# Nanobody variants against a Solitalea DUF306 domain-containing protein

The target is a DUF306 domain-containing protein from Solitalea.

Target sequence: MKSKILFTAFLISIVWSGCNTVKTSGLITPENISALVGHRWNLSQLISNGNVIDIGKENIPFMEFTKENKVSGSLGCNNITGGYKFEEGKLKLSPMATTQKICPDMKVEDAFSKALGETTDFKMNEGKLQLFKGKDLLASFSK

Starting nanobody, numbered sequentially like the target: EVQLVESGGGLVQAGGSLRLSCVASGIDFSSSKMAWYRQPPGNERDWVATINYIVLGYADSVKGRFTVSRDNAKNTLYLQMNSLEPEDTATYYCWDADNDIWGQGTLVTVSS

Structure prediction before any mutation:
């Protein structure tokens, strides 16, 4: 059914209804997983106990997600592999296998491991992958 | 103040299984990076497995046979050892990496 004046008014209402859609606040879900997979997510911010951790400029930690529910990456010193799943609509990481290299500075790796273990919510905001414990940002990643 | 106490060692035939326990006290166990090491007779202490939150590591010689886990409610670290071989004979130690504290060890003897 097409009415020029009524559809113009209802197009405004459709725009108004689009503005009223419930936003997930960037939560990563099965419906938007395509934005996550197939990219290298480089760690750009890491927060531990309210303090910004200096990541340095070499051996930047990263994560990669696949369509086959696999996760791989680097903690800085050691590489990790594992899986992910959705539990009650939320992304959850399985326990991650690591290599066991010895590096002079393990502080970034240990802080990132803590962030992975404490994460309750994975979000995508403005093209960044972000890890949260409740409302508290733990880590941000850039492509 | 921090104490780690291993148990569950003993004599087992090759192909058998054992589960080691390490009970921790005096630490925030859930946040601690913990590991298992072993010292074969007449040799140096070798890394076996590490647990750091959800990140797990295993020595190549034990992958697929050993599993590290923790029960935070019991402040207990576990090492499940399957398909044991005579070469697994050693004293097994748990280690708290954050406090650099070792347990007393528990002897595992695997007979052929």
């Amino acid at each position: 059914m097409k009415s020029k004046i009524l559809f113009t008014a209802f197009l405004i209402s459709i725009v108004w209804s689009g503005c009223n859609t419930v936003k997930t606040s960037g939560l990563i879900t099965p419906e938007n997983i395509s934005a996550l997979v197939g990219h290298r997510w480089n760690l750009s911010q890491l927060i531990s106990n309210g303090n910004v951790i200096d990541i340095g400029k070499e051996n930047i930690p990263f994560m990669e997600f696949t369509k086959e529910n696999k996760v791989s990456g680097s903690l800085g010193c050691n590489n990790i592999t594992g899986g992910y799943k959705f539990e009650e609509g939320k992304l959850k990481l399985s326990p991650m296998a690591t290599t066991q290299k010895i590096c002079p500075d393990m502080k970034v790796e240990d802080a990132f491991s803590k962030a992975l273990g404490e994460t309750t919510d994975f979000k995508m905001n403005e093209g960044k992958l972000q890890l949260f414990k409740g409302k508290d940002l733990l880590a941000s990643f850039s492509k | 103040e921090v104490q780690l106490v291993e148990s569950g060692g003993g004599l087992v035939q090759a192909g058998g299984s054992l589960r080691l326990s390490c009970v921790a006290s005096g630490i925030d166990f859930s946040s601690s990076k913990m590991a298992w090491y072993r010292q074969p007779p007449g040799n140096e202490r070798d890394w076996v497995a590490t647990i750091n939150y959800i990140v797990l590591g295993y020595a190549d010689s034990v992958k697929g046979r050993f599993t590290v886990s923790r029960d935070n409610a019991k402040n207990t670290l576990y090492l499940q050892m399957n398909s044991l071989e005579p070469e697994d004979t050693a004293t097994y130690y748990c280690w708290d990496a954050d406090n650099d504290i070792w347990g007393q060890g528990t002897l595992v003897t695997v007979s052929s």

All structures and binding outcomes here are computed predictions, and none comes from a laboratory measurement.

## Variant 1: Val55Ile

Val55Ile, in the nanobody's CDR2, leaves predicted binding essentially unchanged. Valine rests against the target's Leu75, Thr98 and Ser113, and the longer isoleucine also reaches Ile80 and Met96. Elsewhere, the binder's Asn52 loses its hydrogen bond to target Asp110, which may offset the added nonpolar contact. The starting design remains the template.

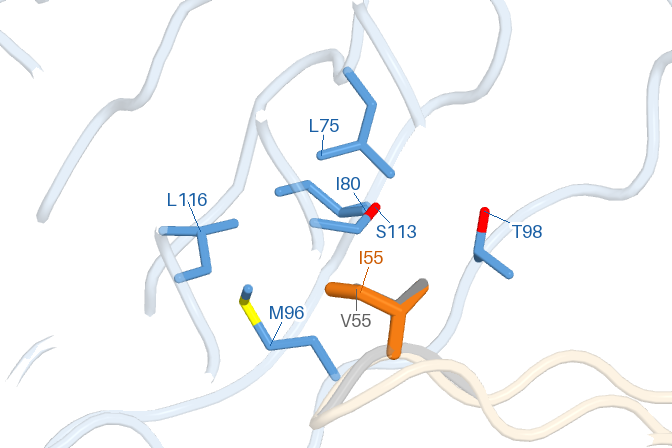
Val55Ile beside target Leu75, Ile80, Met96, Thr98 and Ser113, with the old side chain gray, the new one orange and target residues blue. Dashes in these pictures mark polar contacts in a single prediction; the text goes by what most predictions agree on, which may be fewer bonds.

## Variant 2: Ile54Arg

With Ile54Arg in CDR2, the design scores far below the template. Isoleucine nestles among the target's Leu93, Met96, Leu116 and Gly117, while its backbone hydrogen-bonds to that of Met96. The arginine variant cannot be placed reliably on the target, probably because a long, charged side chain is ill suited to this hydrophobic patch. Ile54 stays.

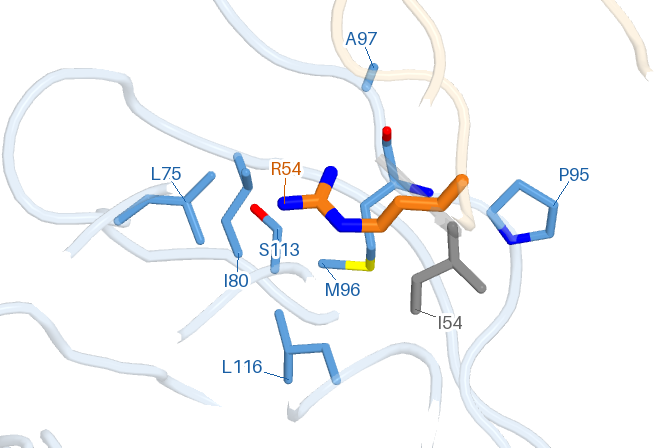
Ile54Arg laid onto the earlier design's pose, near target Leu75, Met96, Ser113 and Leu116.

## Variant 3: Lys33Arg and Tyr53Phe

Lys33Arg in CDR1 and Tyr53Phe in CDR2 together make a poorer predicted binder. In the template, Lys33 forms a salt bridge with target Asp110, and Tyr53 lies along the target's helical residues Ser113, Lys114, Gly117 and Glu118. Although the substitutions preserve the positive charge and the aromatic ring, the modelled complex becomes uncertain. Their effects cannot be separated, and neither is kept.

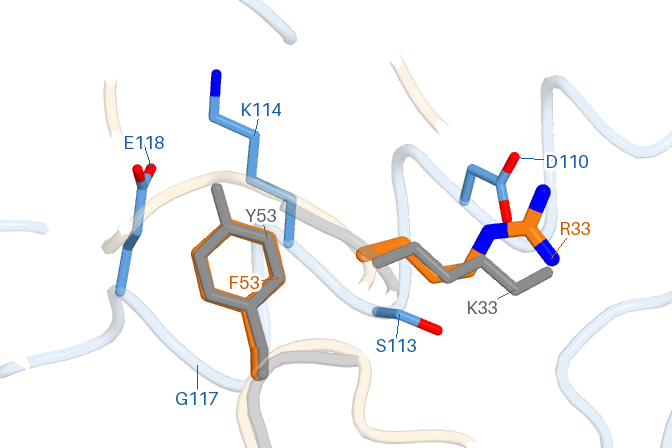
Lys33Arg and Tyr53Phe with target Asp110, Ser113, Lys114, Gly117 and Glu118.

## Variant 4: Asn99Thr and Asp100Lys

Asn99Thr and Asp100Lys, both in CDR3, improve predicted binding. Neither position touches the target consistently before or after, so contacts do not explain the gain. Replacing an acid with a base could act through overall charge or loop conformation, but that is conjecture. The pair is carried forward as the new template.

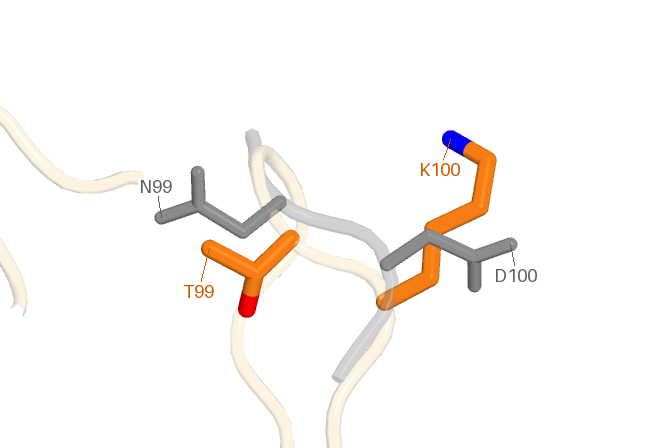
Asn99Thr and Asp100Lys, with no target residue close enough to be drawn.

## Variant 5: Lys33Phe

Lys33Phe sharply reduces predicted binding. It removes the amine that pairs with target Asp110, and no dependable binding arrangement emerges. Both the lost charge and the bulk of a rigid ring where a flexible chain used to fit may contribute. The template keeps Lys33.

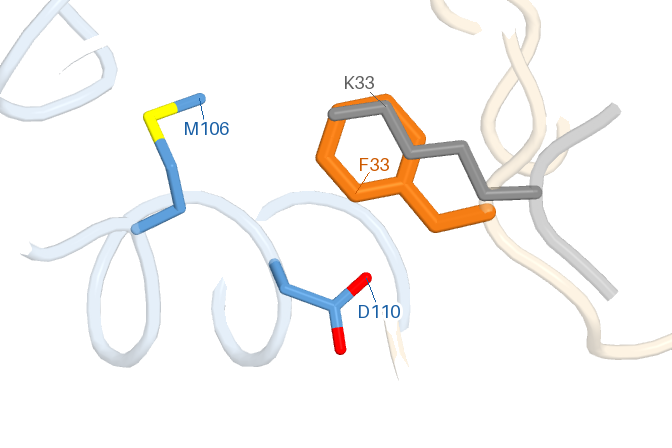
Lys33Phe near target Met106 and Asp110.

## Variant 6: Val55Leu

The Val55Leu variant scores about level with the template. Leucine keeps valine's contacts with target Leu75, Thr98 and Ser113 and adds Met96. However, the binder's Lys33 and Asn52 both lose their polar links to Asp110, and its Ile54 no longer touches target Gly117. As with isoleucine, a larger aliphatic side chain seems to fit at the expense of neighbouring interactions. Val55 is retained.

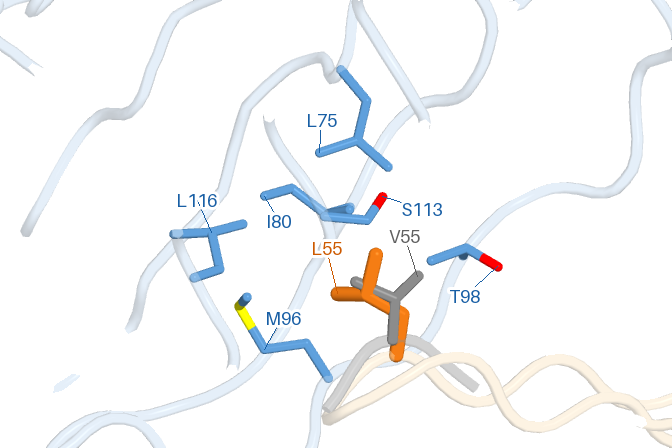
Val55Leu among target Leu75, Ile80, Met96, Thr98, Ser113 and Leu116.

## Variant 7: Asn52Phe

Asn52Phe, in CDR2, gives a better predicted binder. Asparagine offers a hydrogen bond to target Asp110, whereas phenylalanine lies against both Asp110 and Ser113. Covering this part of the helix with a broad ring appears to be worth more than an exposed hydrogen bond that competes with water. Phe52 joins Thr99 and Lys100 in the template.

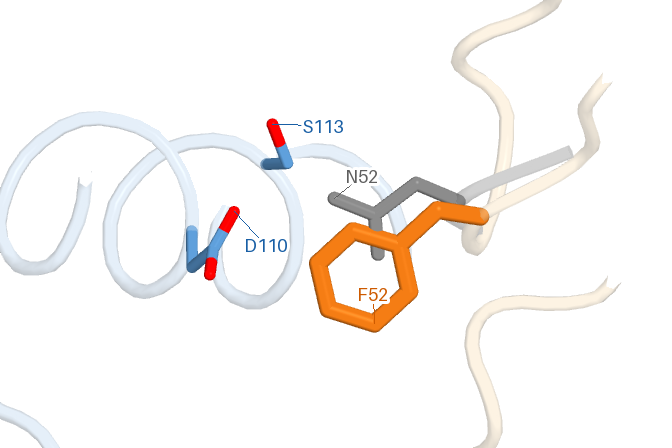
Asn52Phe with target Asp110 and Ser113.

## Variant 8: Tyr53Asp and Gly57Leu

Predicted binding falls steeply when Tyr53Asp and Gly57Leu are combined in CDR2. The template's Tyr53 covers target Ser113, Lys114 and Gly117, while its Gly57 only grazes Thr98. The variant has no well-defined position on the target. Aspartate removes the ring and puts negative charge near target Glu118, and leucine adds bulk where there was no side chain. Either could be responsible, and both are dropped.

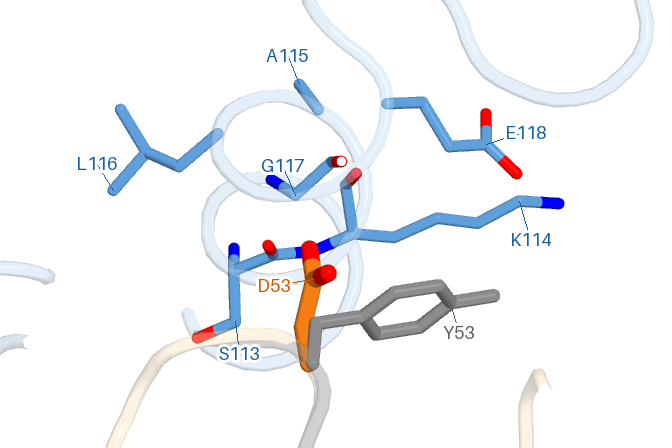
Tyr53Asp laid onto the earlier design's pose, beside target Ser113 through Glu118.

## Variant 9: Tyr53Ile

On its own, Tyr53Ile scores far below the template. Tyrosine's contacts with target Ser113, Lys114 and Gly117 give way to an uncertain complex, so hydrophobicity alone seems insufficient here. A glycine leaves a flat stretch on a helix, which a planar ring probably covers better than a short, branched chain. Tyr53 stays.

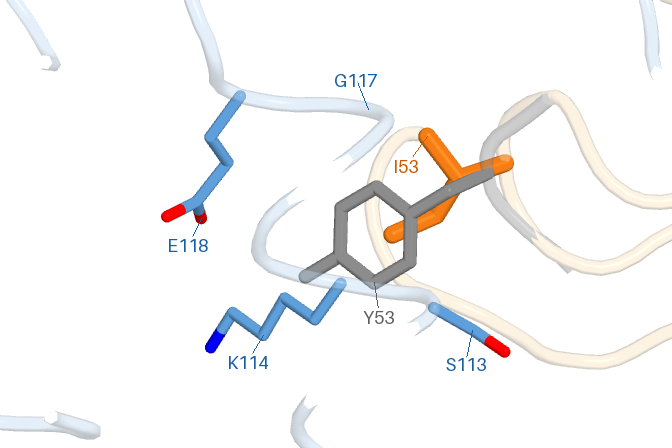
Tyr53Ile with target Ser113, Lys114, Gly117 and Glu118.

## Variant 10: Asp98Phe

Predicted binding improves with Asp98Phe in CDR3. The aspartate has no lasting contact with the target, but phenylalanine reaches Asp110, which the binder's Lys33 and Phe52 already engage. The gain may come from the added contact surface, from removing a negative charge near the target's carboxylate, or from both. This variant becomes the template.

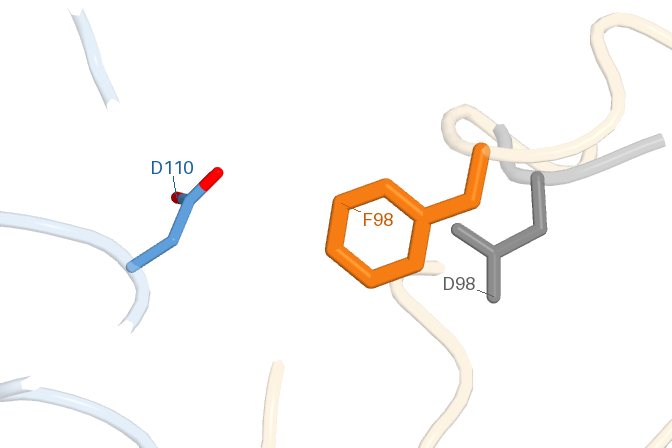
Asp98Phe with target Asp110.

## Variant 11: Gly57Leu

Gly57Leu alone makes a much poorer predicted binder. Where glycine merely brushes target Thr98, leucine presses against Thr98 and Gln100. The binder's Tyr53 also regains a contact with Ser113 that the current template lacks, but Phe98 loses its contact with Asp110. A side chain at position 57 may shift the nanobody's seating or restrict the CDR2 backbone, outweighing the new contacts. Glycine is kept.

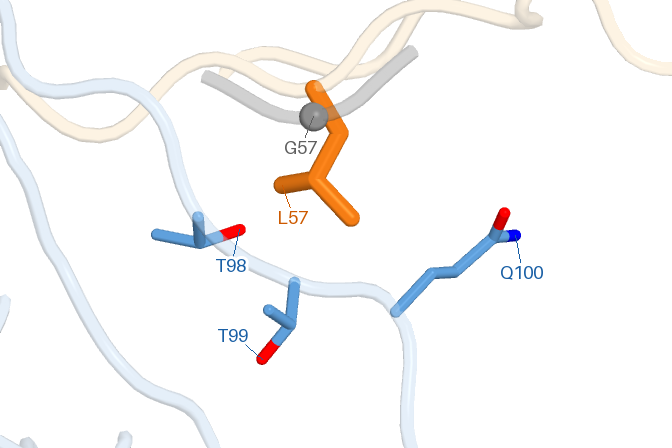
Gly57Leu beside target Thr98, Thr99 and Gln100.

## Variant 12: Tyr53His and Gly57Asp

Pairing Tyr53His with Gly57Asp greatly reduces predicted binding. The template has Tyr53 against target Lys114 and Gly117 and Gly57 at the edge of Thr98, but the variant finds no reliable placement. Histidine offers a smaller, more polar ring, while aspartate brings bulk and charge to the glycine site. Either change could account for the loss, and the template stands.

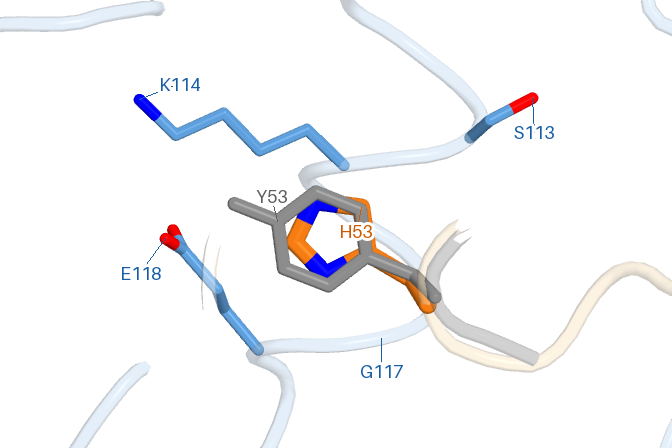
Tyr53His with target Ser113, Lys114, Gly117 and Glu118.

## Variant 13: Tyr53Arg

Tyr53Arg yields a far poorer predicted binder. Tyrosine's contacts with target Lys114 and Gly117 are not replaced by any trustworthy arrangement. Arginine could in principle pair with nearby Glu118, but its flexible, charged chain is probably a poor stand-in for a ring lying on the helix. The substitution is discarded.

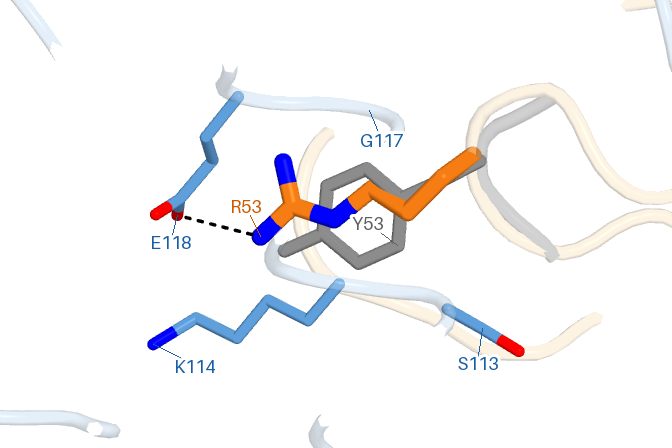
Tyr53Arg with target Ser113, Lys114, Gly117 and Glu118.

## Variant 14: Phe52Leu and Tyr53Lys

The variant carrying Phe52Leu and Tyr53Lys scores below the template. Leu52 keeps the contacts with target Asp110 and Ser113 and adds Lys114. Lys53 still touches Lys114 and Gly117 and forms a salt bridge with Glu118, while the binder's Val55 loses target Leu75. The new ion pair apparently does not make up for the lost rings and hydrophobic contact, although the substitutions cannot be judged separately. Neither is adopted.

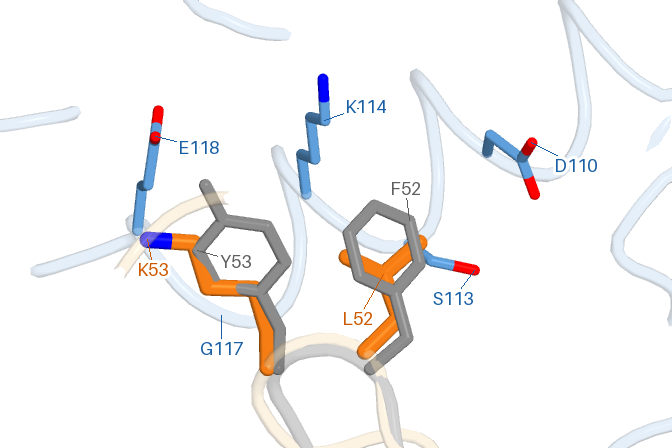
Phe52Leu and Tyr53Lys with target Asp110, Ser113, Lys114, Gly117 and Glu118.

## Variant 15: Tyr53Phe and Ile54Val

Tyr53Phe with Ile54Val lowers predicted binding by a wide margin. Phe53 keeps target Lys114 and Gly117 and adds Ser113. Val54 retains the backbone hydrogen bond to Met96 and the contacts with Leu116 and Gly117, but no longer packs against Leu93 or Met96. An underfilled hydrophobic patch is a plausible cause, though loss of the tyrosine hydroxyl may also matter. The template is unchanged.

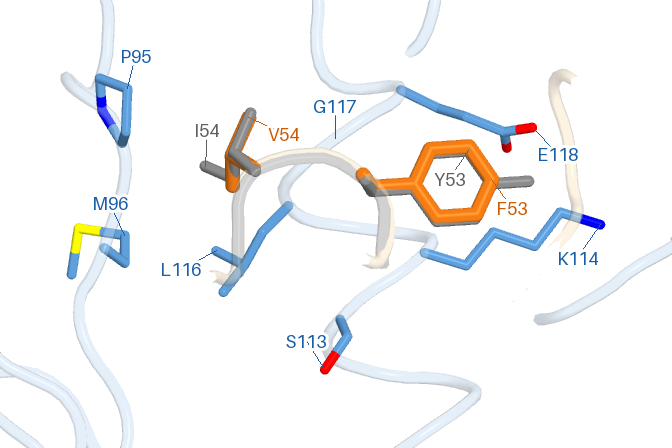
Tyr53Phe and Ile54Val with target Met96, Ser113, Lys114, Leu116 and Gly117.

## Variant 16: Lys33Arg and Val55His

Together, Lys33Arg and Val55His score far below the template. Lysine's salt bridge to target Asp110 and valine's contacts with Leu75, Thr98 and Ser113 have no counterpart that can be modelled with confidence. A polar ring may fit badly in a site that accepts aliphatic chains, and arginine may meet Asp110 with less suitable geometry. Neither effect is isolated, and neither substitution is kept.

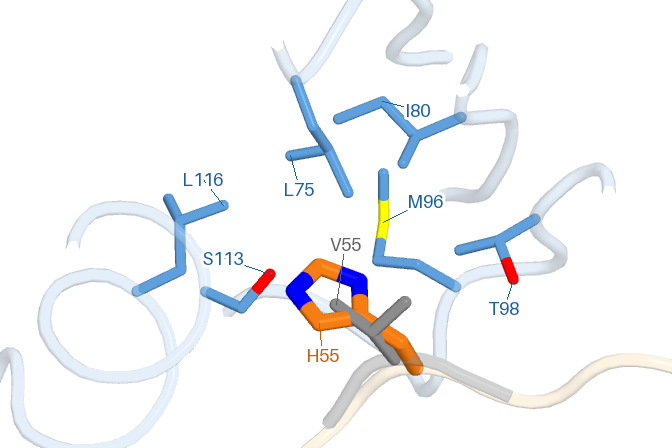
Val55His among target Leu75, Ile80, Met96, Thr98, Ser113 and Leu116.

## Variant 17: Tyr53Ile and Phe98Met

With Tyr53Ile and Phe98Met, predicted binding is strongly reduced. Ile53 still touches target Lys114 and Gly117, but Met98 does not maintain phenylalanine's contact with Asp110, and the binder's Val55 loses target Leu75. Tyr53Ile alone already causes a large drop in variant 9, so methionine's share is unclear. The template keeps both aromatic residues.

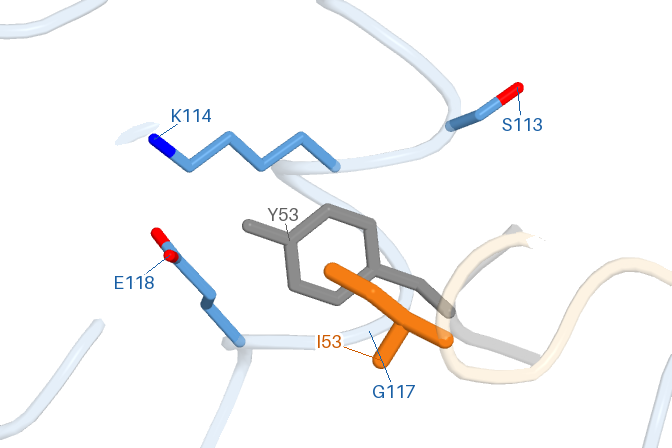
Tyr53Ile with target Ser113, Lys114, Gly117 and Glu118.

## Variant 18: Phe52His and Phe98Asn

Phe52His combined with Phe98Asn gives a much poorer predicted binder. His52 touches the same target residues as phenylalanine, Asp110 and Ser113, and the binder's Tyr53 picks up Ser113, but Asn98 makes no persistent target contact. Smaller, more polar side chains probably cover the Asp110 region less well, though the loss cannot be assigned to either one. Both are dropped.

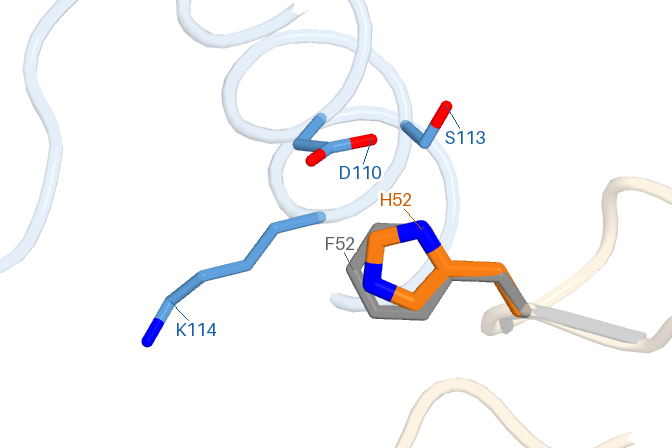
Phe52His with target Asp110, Ser113 and Lys114.

## The resulting design and the target's preferences

The best design is variant 10, carrying Asn52Phe, Asp98Phe, Asn99Thr and Asp100Lys. It scores far above the starting nanobody, and its interface is predicted with confidence.

Final sequence: EVQLVESGGGLVQAGGSLRLSCVASGIDFSSSKMAWYRQPPGNERDWVATIFYIVLGYADSVKGRFTVSRDNAKNTLYLQMNSLEPEDTATYYCWDAFTKIWGQGTLVTVSS

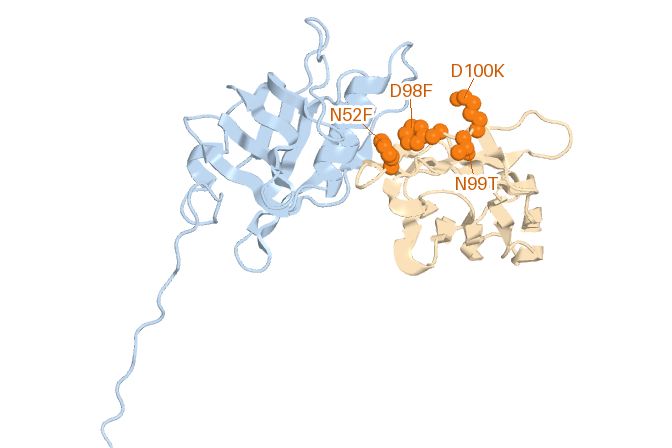
The whole final complex, with the target pale blue, the binder pale orange and side chains that differ from the start as orange spheres.

The predictions favor an interface centred on CDR2. The binder's Ile54 and Leu56 make backbone hydrogen bonds to the target strand at Met96 and Thr98, while Leu56 also touches Pro95 and framework Trp47 meets Gln100. Position 54 is best served by a hydrophobic side chain long enough to reach target Leu93 and Met96 as well as Leu116. Position 55 accepts valine, isoleucine or leucine near target Leu75, with no advantage from the larger ones.

Along the target helix, the predictions favor aromatic rings: Tyr53 over Lys114 and Gly117, Phe52 over Asp110 and Ser113, and Phe98 against Asp110, with Lys33 supplying the salt bridge. Thr99 and Lys100 help as a pair, without steady target contact.

The clearest substitutions to avoid are arginine at binder position 54, isoleucine or arginine at 53, phenylalanine at 33 and leucine in place of Gly57. Every variant that replaces Tyr53 scores lower, though most carry a second change. Extra contacts, even a new salt bridge, do not by themselves improve predicted binding, so a substitution is best judged by what the whole interface keeps.